Mutating an antibody Fv against a DUF4376 domain protein

The binder covers a surface made largely of strands, with adjoining loops and the side of a helix, on a DUF4376 domain-containing protein from Bacteroidota. Aromatic and aliphatic side chains lie there among many acidic ones. All structures and binding effects described here are computed predictions, not experimental measurements.

Target sequence: MAENYIQYADGYQKDNIVEQDIAKAISDIQFMDDEHGAFWVSVITDDENVIEVNKDLSLSVIFEEQETKYQAGDWKEVAELYKLLLLEKFDEIALRIN

Starting antibody Fv: VH: QVQLVQSGAEVKKPGSSVKVSCKASGGSFKYHLFSWVRQAPGQGLEWMGWIVPHHDDINYAQKFQGRVIITADESSNTAYMELNSLKSEDTAVYYCAKITEYYTSVLVQNDGKYEAIWGQGTMVTVSS VL: DIVLTQTPLSLPVSLGDQASISCRSSQSLVHKYRATQLHWYLQKPGQSPKLLIYKVSNRASGVPDRFSGSGSGTDFTLKISRVEAEDLGVYFCSQDTQNPPVTFGAGTKLELK

Structure prediction before any mutation:
Amino acid sequence: MAENYIQYADGYQKDNIVEQDIAKAISDIQFMDDEHGAFWVSVITDDENVIEVNKDLSLSVIFEEQETKYQAGDWKEVAELYKLLLLEKFDEIALRIN
Amino acid sequence: QVQLVQSGAEVKKPGSSVKVSCKASGGSFKYHLFSWVRQAPGQGLEWMGWIVPHHDDINYAQKFQGRVIITADESSNTAYMELNSLKSEDTAVYYCAKITEYYTSVLVQNDGKYEAIWGQGTMVTVSS
Amino acid sequence: DIVLTQTPLSLPVSLGDQASISCRSSQSLVHKYRATQLHWYLQKPGQSPKLLIYKVSNRASGVPDRFSGSGSGTDFTLKISRVEAEDLGVYFCSQDTQNPPVTFGAGTKLELK
């Protein structure tokens, strides 16, 4: 299992996360001010594989040091993308956002 | 401008307990790390533990495990540190510190804003 | 626990001198994905510590540019390019790399010759 962590919008970091941690981060960011406008999850394989999401549902997906911007439709889509990330389904994510 | 105001100086007998309060004013309490650090007269700084109230993260230094209880009350914006079974070597100034770390993007993580604000300190004297 | 060793423990200076303070850790402070959590504080007599430099090299708000921090791994340095009277006091390094415990150096007293 690849190592992973979340960086919450409030600055708190947690290792070895589960989907409940993502649900908490989604809930938290909706009530935070503009200075706390993003959180991200990283899955660390040979490279760091990151999805960062802003409060406006814009995403930065960083695989193999290449950033792809994507606009999610809702927080349900964000949660689905993070689930795929935790499952290490990087190619599936890339197909969805391109 | 966040300020941390701590409770006043205390004189205690060995074997008793002390509970020091740390009230945050002028800013948010919920999302921050509150650390407790003490300084014996003429000595350096010694970390005792911390609490992150929003994430239920409470950690104690091994030296104080079993003697210290750190809590927070979000409704009053106050963190507390209770030290039990006091000894003369516990005579020190006790500080709370609020640590804030913010990132706006994963790309600036190494340069993310870091703030540390300390209370004025609470002198606790333990004497027979 | 990570031990931070500061040298010198006392640093007498004249105003206008450059000052250099070392902090060496017993273990590498490199983390997989966090910035190195090595910080510097100044404690003036009768006052609480005040953050000076965070994450090795970043000046805290309101800290003059005559203060700079550098280093990596186990060896870290705080420099003051031109010491002023308001800079006198005790400097501490701290780290919280491996979550907890947080540890501090023993301090370096910057004082007039």

Residues are numbered sequentially along each chain. Each round mutates the incumbent, the best design so far, and is judged against it.

Round 1 makes heavy-chain Tyr103Phe, Ser105Tyr and Val106Ile, all in CDR-H3. Tyr103 rests on target Gln7 and Trp40, Ser105 hydrogen-bonds to target Glu52, and Val106 lies against target Trp40, Val50 and Glu52. With these mutations, the predicted hold on the target loosens, and the incumbent stays. Phe103 keeps only Trp40. Tyr105 reaches target Trp40, Glu48, Val50 and Ile62, but Ile106 has no lasting contact and heavy-chain Leu107 leaves Ile62. The large ring seems to displace its neighbours.

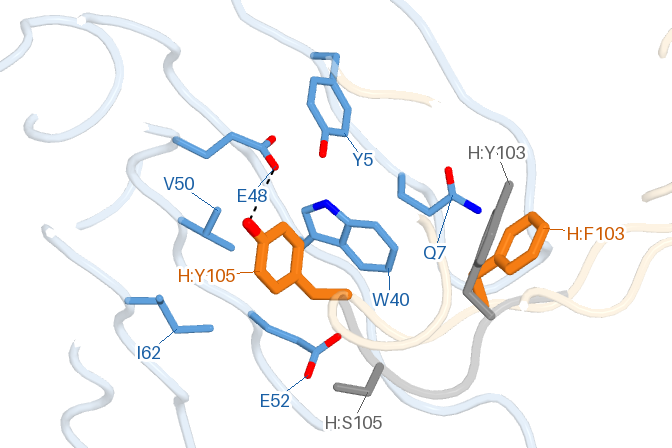
Heavy-chain Ser105Tyr and Tyr103Phe near target Trp40, Glu48, Val50 and Glu52, with the old binder overlaid on the new pose, old side chains gray, new ones orange and target residues blue. Throughout, dashed lines are the polar contacts of just the one model drawn; the text goes by what most predictions agree on, which may be fewer bonds.

Round 2 makes heavy-chain His32Tyr, Val52Ser and Glu101Phe. His32 has no stable contact, Val52 meets target Tyr12, and Glu101 grazes target Asp10 and Gly11. Predicted binding moves in neither direction, so the incumbent stands. The pose shifts and light-chain Arg34 gains a salt bridge to target Asp15. Ser52 still meets Tyr12, while neither new ring settles on the target, which may explain the lack of benefit.

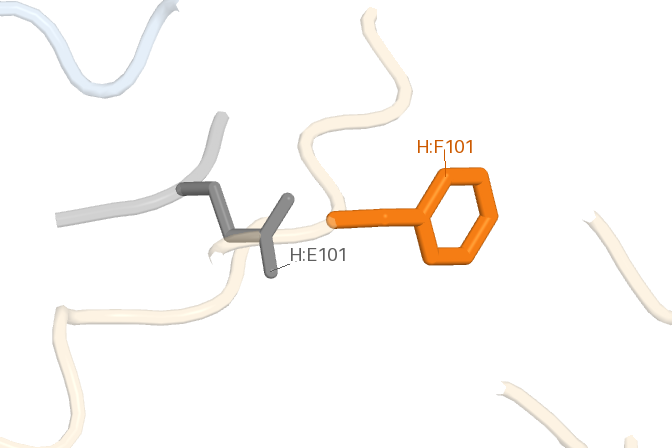
Heavy-chain Glu101Phe, with the old binder overlaid on the new pose and no target residue near enough to draw.

Round 3 makes heavy-chain Tyr103Ile and Thr104Trp. Tyr103 contacts target Gln7 and Trp40, while Thr104 only brushes target Ala38 and Glu52. With this pair, the binder is predicted to grip the target better, and both mutations enter the incumbent. Ile103 retains Trp40 alone, and Trp104 lightly touches Ala38 and Trp40. These contacts do not explain the gain, and neither mutation can be credited separately.

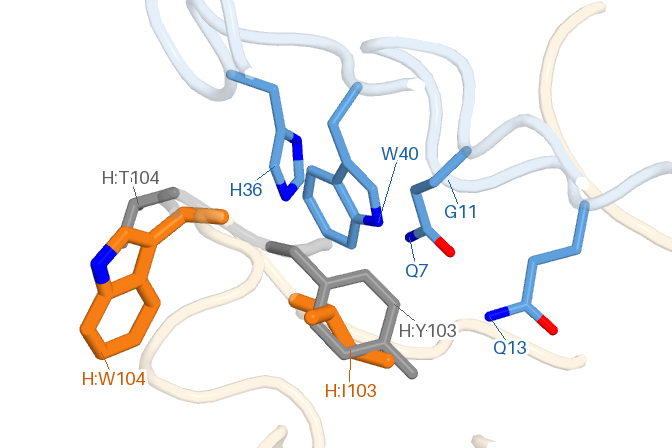
Heavy-chain Tyr103Ile and Thr104Trp near target Gln7, His36 and Trp40.

Round 4 makes heavy-chain Ser105Gly and light-chain Arg34Tyr. The serine hydrogen-bonds to target Glu52, and the arginine to target Gln13. The pair is predicted to destabilize the complex severely and is discarded. No reliable pose emerges, so new contacts cannot be read. Losing the serine hydroxyl, or a positive charge on an acidic target, could be responsible.

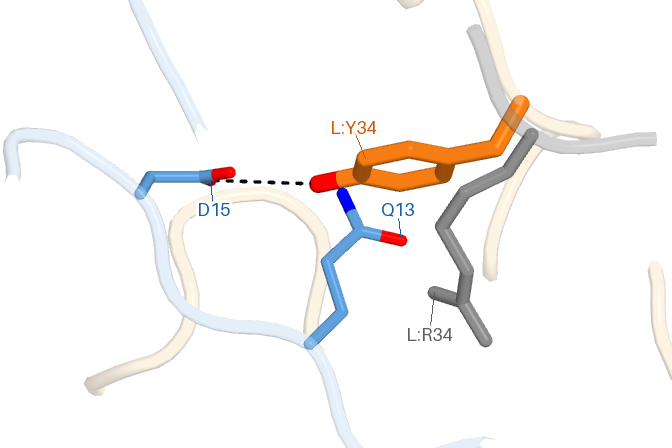
Light-chain Arg34Tyr with target Gln13 and Asp15.

Round 5 makes heavy-chain Tyr31Arg, His54Tyr and His55Leu. Tyr31 covers target Asp10 and Met32. His54 hydrogen-bonds to target Lys24 and Asp28 on the helix, and His55 bonds to target Asp10 while nestling against Tyr8, Tyr12 and Lys24. The modelled hold loosens greatly, leaving the incumbent in place. In a shifted pose, Arg31 hardly reaches the target, Tyr54 trades the helix hydrogen bonds for one to Asp10, and Leu55 keeps only Tyr12. Histidine, a compact ring that can donate and accept hydrogen bonds, probably suits this mixed-charge site better.

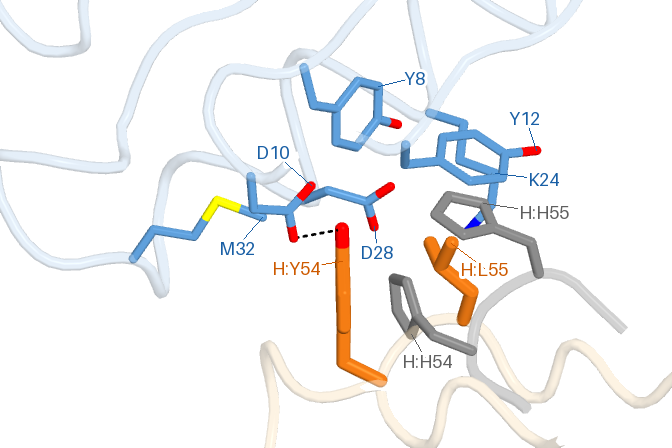
Heavy-chain His55Leu and His54Tyr among target Tyr8, Asp10, Tyr12, Lys24 and Asp28.

Round 6 makes heavy-chain Ser105Lys and Val106Asn with light-chain Tyr33Ile. Ser105 and the Val106 backbone bond to target Glu52, and the valine side chain touches target Trp40 and Val50. Tyr33 lies on target Tyr5 and Ile44 and bonds to Asp15. Predicted binding heads steeply downward, and the set is dropped. The binder shifts: Lys105 meets target Asn54, Asn106 skims Glu52, and Ile33 moves onto Trp40, Glu48 and Val50. Polar asparagine is probably a poor partner for the nonpolar patch that valine covered.

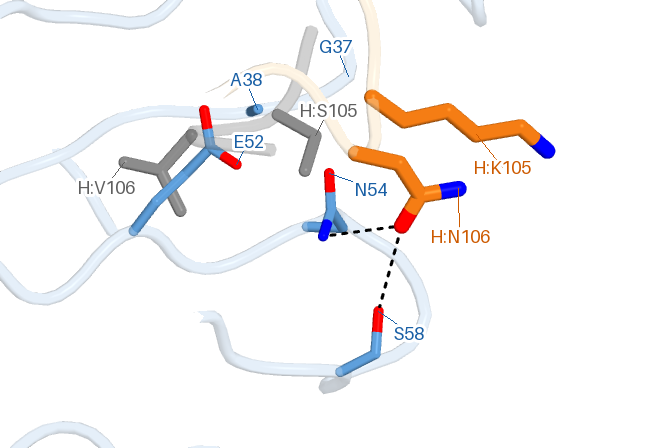
Heavy-chain Val106Asn and Ser105Lys near target Ala38, Glu52 and Asn54, with the old binder overlaid on the new pose.

Round 7 makes heavy-chain Val52Ile, Ser105Leu and Val106Asp. Val52 touches target Tyr12, while Ser105 and Val106 engage target Glu52, with Val106 also on Trp40 and Val50. This binder is expected to grip far worse and is set aside. The pose shifts, with Ile52 still on Tyr12 and Leu105 on target Trp40, Val50 and Ile62. Asp106 finds no steady partner, plausibly because a carboxylate is unwelcome on a nonpolar patch bordered by glutamates.

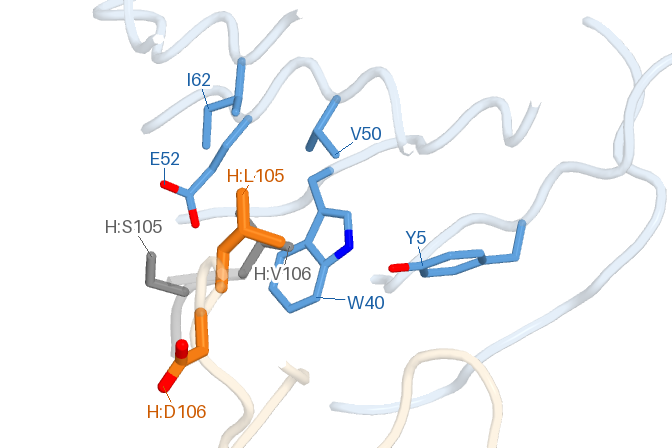
Heavy-chain Ser105Leu and Val106Asp near target Trp40, Val50, Glu52 and Ile62.

Round 8 makes heavy-chain Asp57Trp and Ser105Leu. Asp57 leans on and hydrogen-bonds to target Tyr12, and Ser105 bonds to target Glu52. The computed outcome is a strongly destabilized complex, so the incumbent remains. The pose is too uncertain to assign contacts. Both mutations put bulk in place of a small polar group, which may sacrifice hydrogen bonds and crowd the interface.

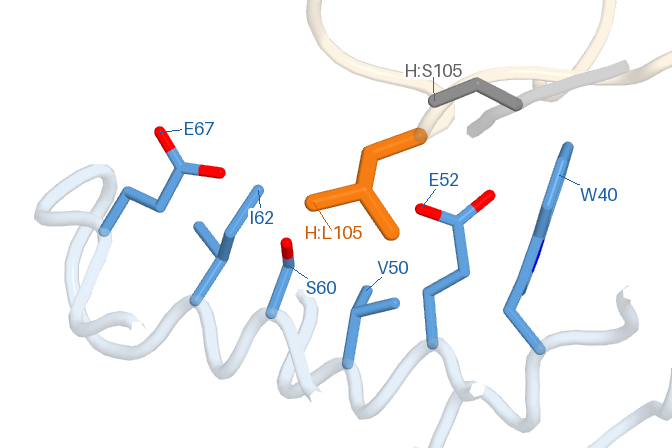
Heavy-chain Ser105Leu near target Trp40, Val50, Glu52 and Ile62.

Round 9 makes heavy-chain Tyr31Arg and light-chain Tyr33Ile. The heavy-chain tyrosine covers target Asp10 and Met32, and the light-chain one engages target Tyr5, Ile44 and Asp15. The predicted hold loosens sharply, and neither mutation is kept. Arg31 touches Asp10 alone, without a salt bridge. Ile33 meets target Tyr5 and Glu48 but loses Ile44 and the Asp15 hydrogen bond. A broad ring probably spans each site better than these replacements.

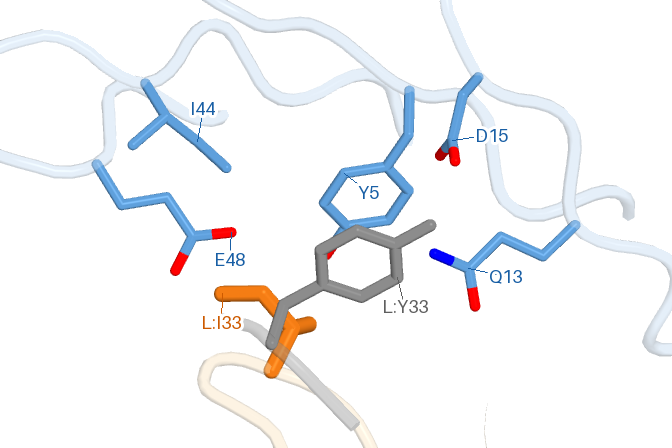
Light-chain Tyr33Ile with target Tyr5, Asp15, Ile44 and Glu48.

Round 10 makes heavy-chain Glu101Phe, Ile103Tyr and Val106Phe. Glu101 has no persistent contact, Ile103 touches target Trp40, and Val106 touches target Trp40 and Val50 and bonds through its backbone to Glu52. The predicted direction of binding is upward, and this becomes the incumbent, with Trp104 retained.

Phe101 now lies on target Gly11 and Tyr12. The restored Tyr103 fits among target Gln7, Ala9, Ala38, Phe39 and Trp40 and hydrogen-bonds to Glu52. Phe106 spreads over target Trp40, Glu48, Val50 and Ile62, while Trp104 gains backbone hydrogen bonds to Gln7 and Trp40. The rings appear to seat the loop cooperatively, since Phe101 found no partner in round 2 and Tyr103 reached less of the target at the start.

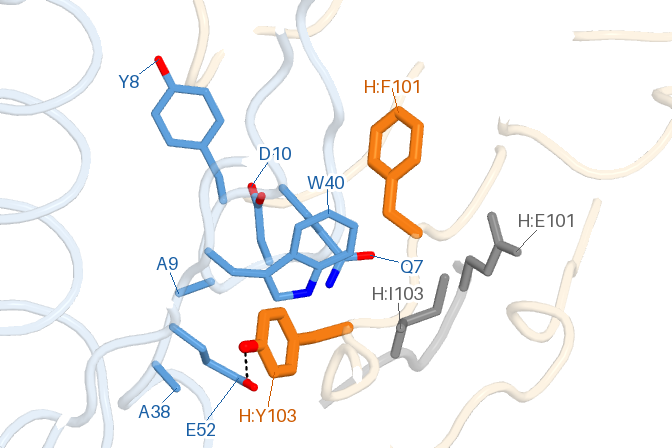
Heavy-chain Ile103Tyr and Glu101Phe near target Gln7, Ala9, Ala38, Trp40 and Glu52.

Round 11 makes heavy-chain Tyr31His, Tyr103His and Ser105Thr. Tyr31 now covers target Asp10, Met32 and His36, while Tyr103, set against target Trp40, joins Ser105 in bonding to Glu52. The binder is predicted to grip worse, and the incumbent holds. His31 bonds to Asp10 but loses the other partners. His103 keeps target Gln7 and Ala9 and bonds to the Ala38 backbone, but leaves Trp40. Neither it nor Thr105 bonds to Glu52. The new hydrogen bonds apparently do not repay these losses.

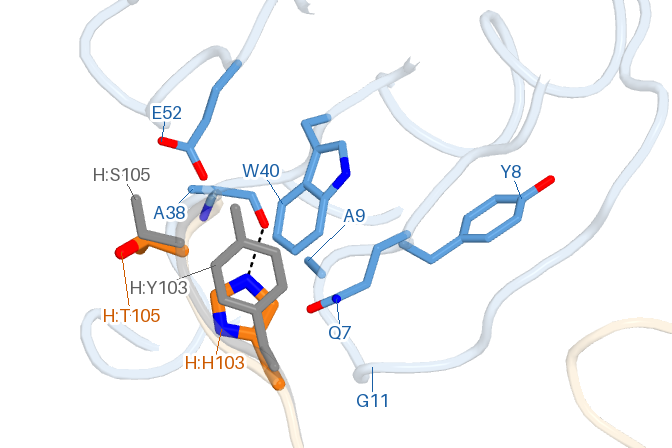
Heavy-chain Tyr103His and Ser105Thr near target Gln7, Ala9, Ala38, Trp40 and Glu52.

Round 12 makes heavy-chain His54Tyr, Phe101Ser and Phe106Val. His54 bonds to target Lys24 and Asp28, Phe101 rests on target Gly11 and Tyr12, and Phe106 covers the target patch around Val50. These mutations destabilize the modelled complex greatly and are not adopted. The pose shifts, Tyr54 loses the side-chain hydrogen bonds, and Ser101 scarcely touches the target. Val106 regains its backbone bond to target Glu52 but misses Glu48 and Ile62. Reduced packing and a weaker helix attachment probably both contribute.

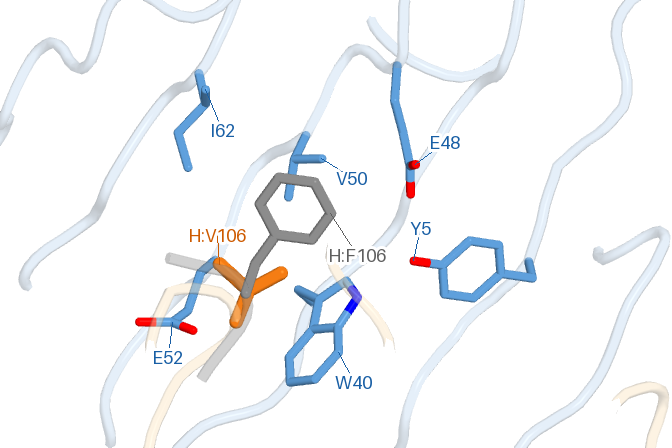
Heavy-chain Phe106Val with target Trp40, Glu48, Val50, Glu52 and Ile62.

Round 13 makes heavy-chain Phe101Leu, Tyr103Leu and Leu107Glu. Phe101 contacts target Gly11 and Tyr12, Tyr103 sits between target Gln7 and Trp40, and Leu107 touches target Ile62 and Glu67. The computed hold becomes much looser, and the incumbent is unchanged. Leu101 keeps only Gly11 and Leu103 only Gln7, while heavy-chain Trp104 and Ser105 lose their hydrogen bonds. Glu107 lies near Glu67, so charge repulsion likely compounds the poorer fit.

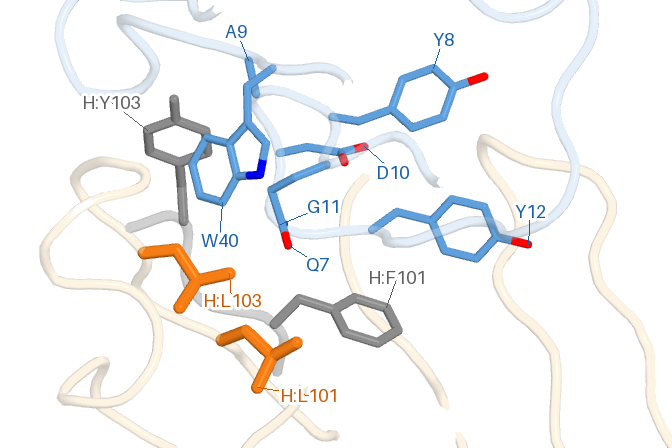
Heavy-chain Tyr103Leu and Phe101Leu near target Gln7, Gly11, Tyr12 and Trp40.

Round 14 makes heavy-chain Tyr31Arg and Phe101Lys. Tyr31 lies on target Asp10, Met32 and His36, and Phe101 on target Gly11 and Tyr12. Predicted binding falls a long way, and the pair is rejected. No trustworthy pose is found. Despite the nearby aspartate, flexible positive side chains seem unable to replace the packing of these rings.

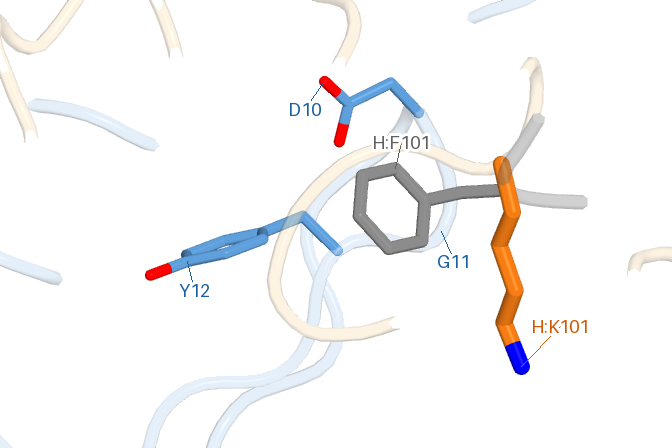
Heavy-chain Phe101Lys, overlaid on the earlier design's pose, near target Asp10, Gly11 and Tyr12.

Round 15 makes heavy-chain His55Tyr and light-chain Arg34Glu. His55 sits among target Tyr8, Asp10, Tyr12 and Lys24, while Arg34 hydrogen-bonds to target Gln13 and forms a salt bridge with Asp15. This binder is modelled to grip far worse and goes no further. Tyr55 preserves most of the histidine's contacts, but Glu34 only grazes Gln13. Light-chain Lys32 also loses its salt bridge to target Glu3, and Tyr33 its bond to Asp15. Charge reversal is the likelier cause, although it is not tested alone.

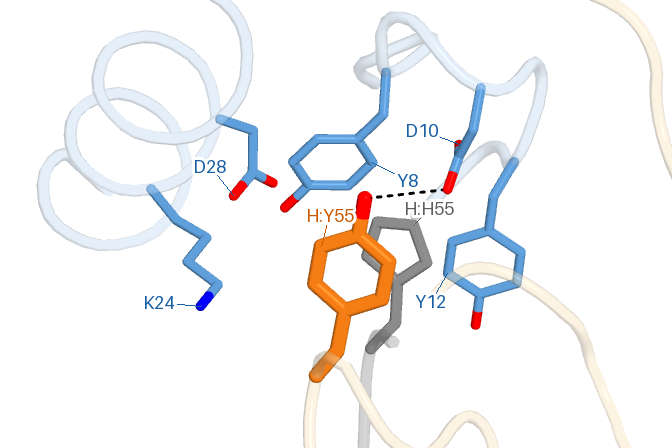
Heavy-chain His55Tyr with target Tyr8, Asp10, Tyr12 and Lys24.

Round 16 makes heavy-chain Tyr31Val with light-chain Lys32Gln and Tyr33Ser. Tyr31 covers target Asp10, Met32 and His36, Lys32 pairs with target Glu3, and Tyr33 engages target Tyr5, Ile44 and Asp15. The predicted result is a much less stable complex, and the incumbent is retained. In a shifted pose, Val31 keeps only Asp10, Ser33 only Tyr5, and Gln32 touches target Met1 and Ile44 with no salt bridge. Lost ring surface and lost charge pairing probably weaken both chains' attachment.

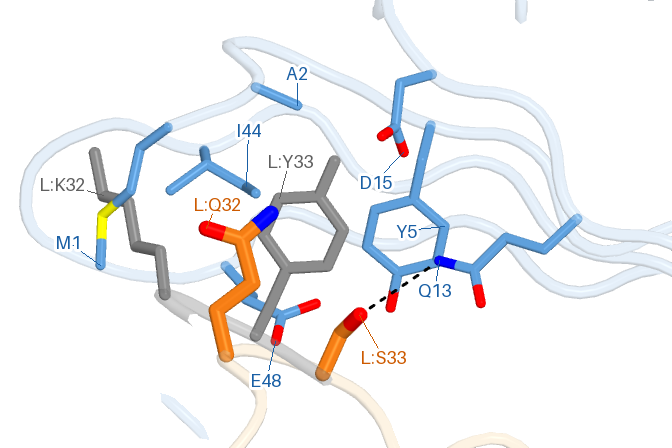
Light-chain Tyr33Ser and Lys32Gln near target Met1, Tyr5, Asp15 and Ile44.

The best design overall comes from round 10. It differs from the start by heavy-chain Glu101Phe, Thr104Trp and Val106Phe, and is predicted to bind far better, with a confidently modelled interface.

Final antibody Fv: VH: QVQLVQSGAEVKKPGSSVKVSCKASGGSFKYHLFSWVRQAPGQGLEWMGWIVPHHDDINYAQKFQGRVIITADESSNTAYMELNSLKSEDTAVYYCAKITFYYWSFLVQNDGKYEAIWGQGTMVTVSS VL: DIVLTQTPLSLPVSLGDQASISCRSSQSLVHKYRATQLHWYLQKPGQSPKLLIYKVSNRASGVPDRFSGSGSGTDFTLKISRVEAEDLGVYFCSQDTQNPPVTFGAGTKLELK

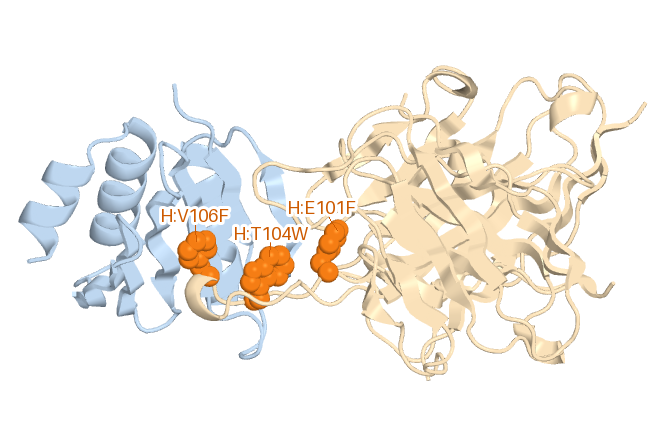
The whole final complex, with the target pale blue, the binder pale orange and side chains that differ from the start as orange spheres.

The predictions favor an aromatic CDR-H3 laid across the target's strands: heavy-chain Phe101 on target Gly11 and Tyr12, Tyr103 and Trp104 at target Gln7 and Trp40, and Phe106 and Leu107 on the patch around target Val50 and Ile62. Between them, small polar Ser105 bonds to target Glu52. Elsewhere on the heavy chain, they favor Tyr31 over target Met32 and histidines at 54 and 55 toward target Lys24, Asp28 and Asp10. On the light chain, they favor positive Lys32 and Arg34 facing target Glu3 and Asp15, with the ring and hydroxyl of Tyr33 between them.

Because mutations come in groups, these preferences describe combinations more securely than single residues. The predictions argue against replacing heavy-chain Ser105, shrinking well-seated rings or exchanging them for positive side chains, and putting acidic residues at heavy-chain 106 or 107 or light-chain 34, where the target already carries negative charge.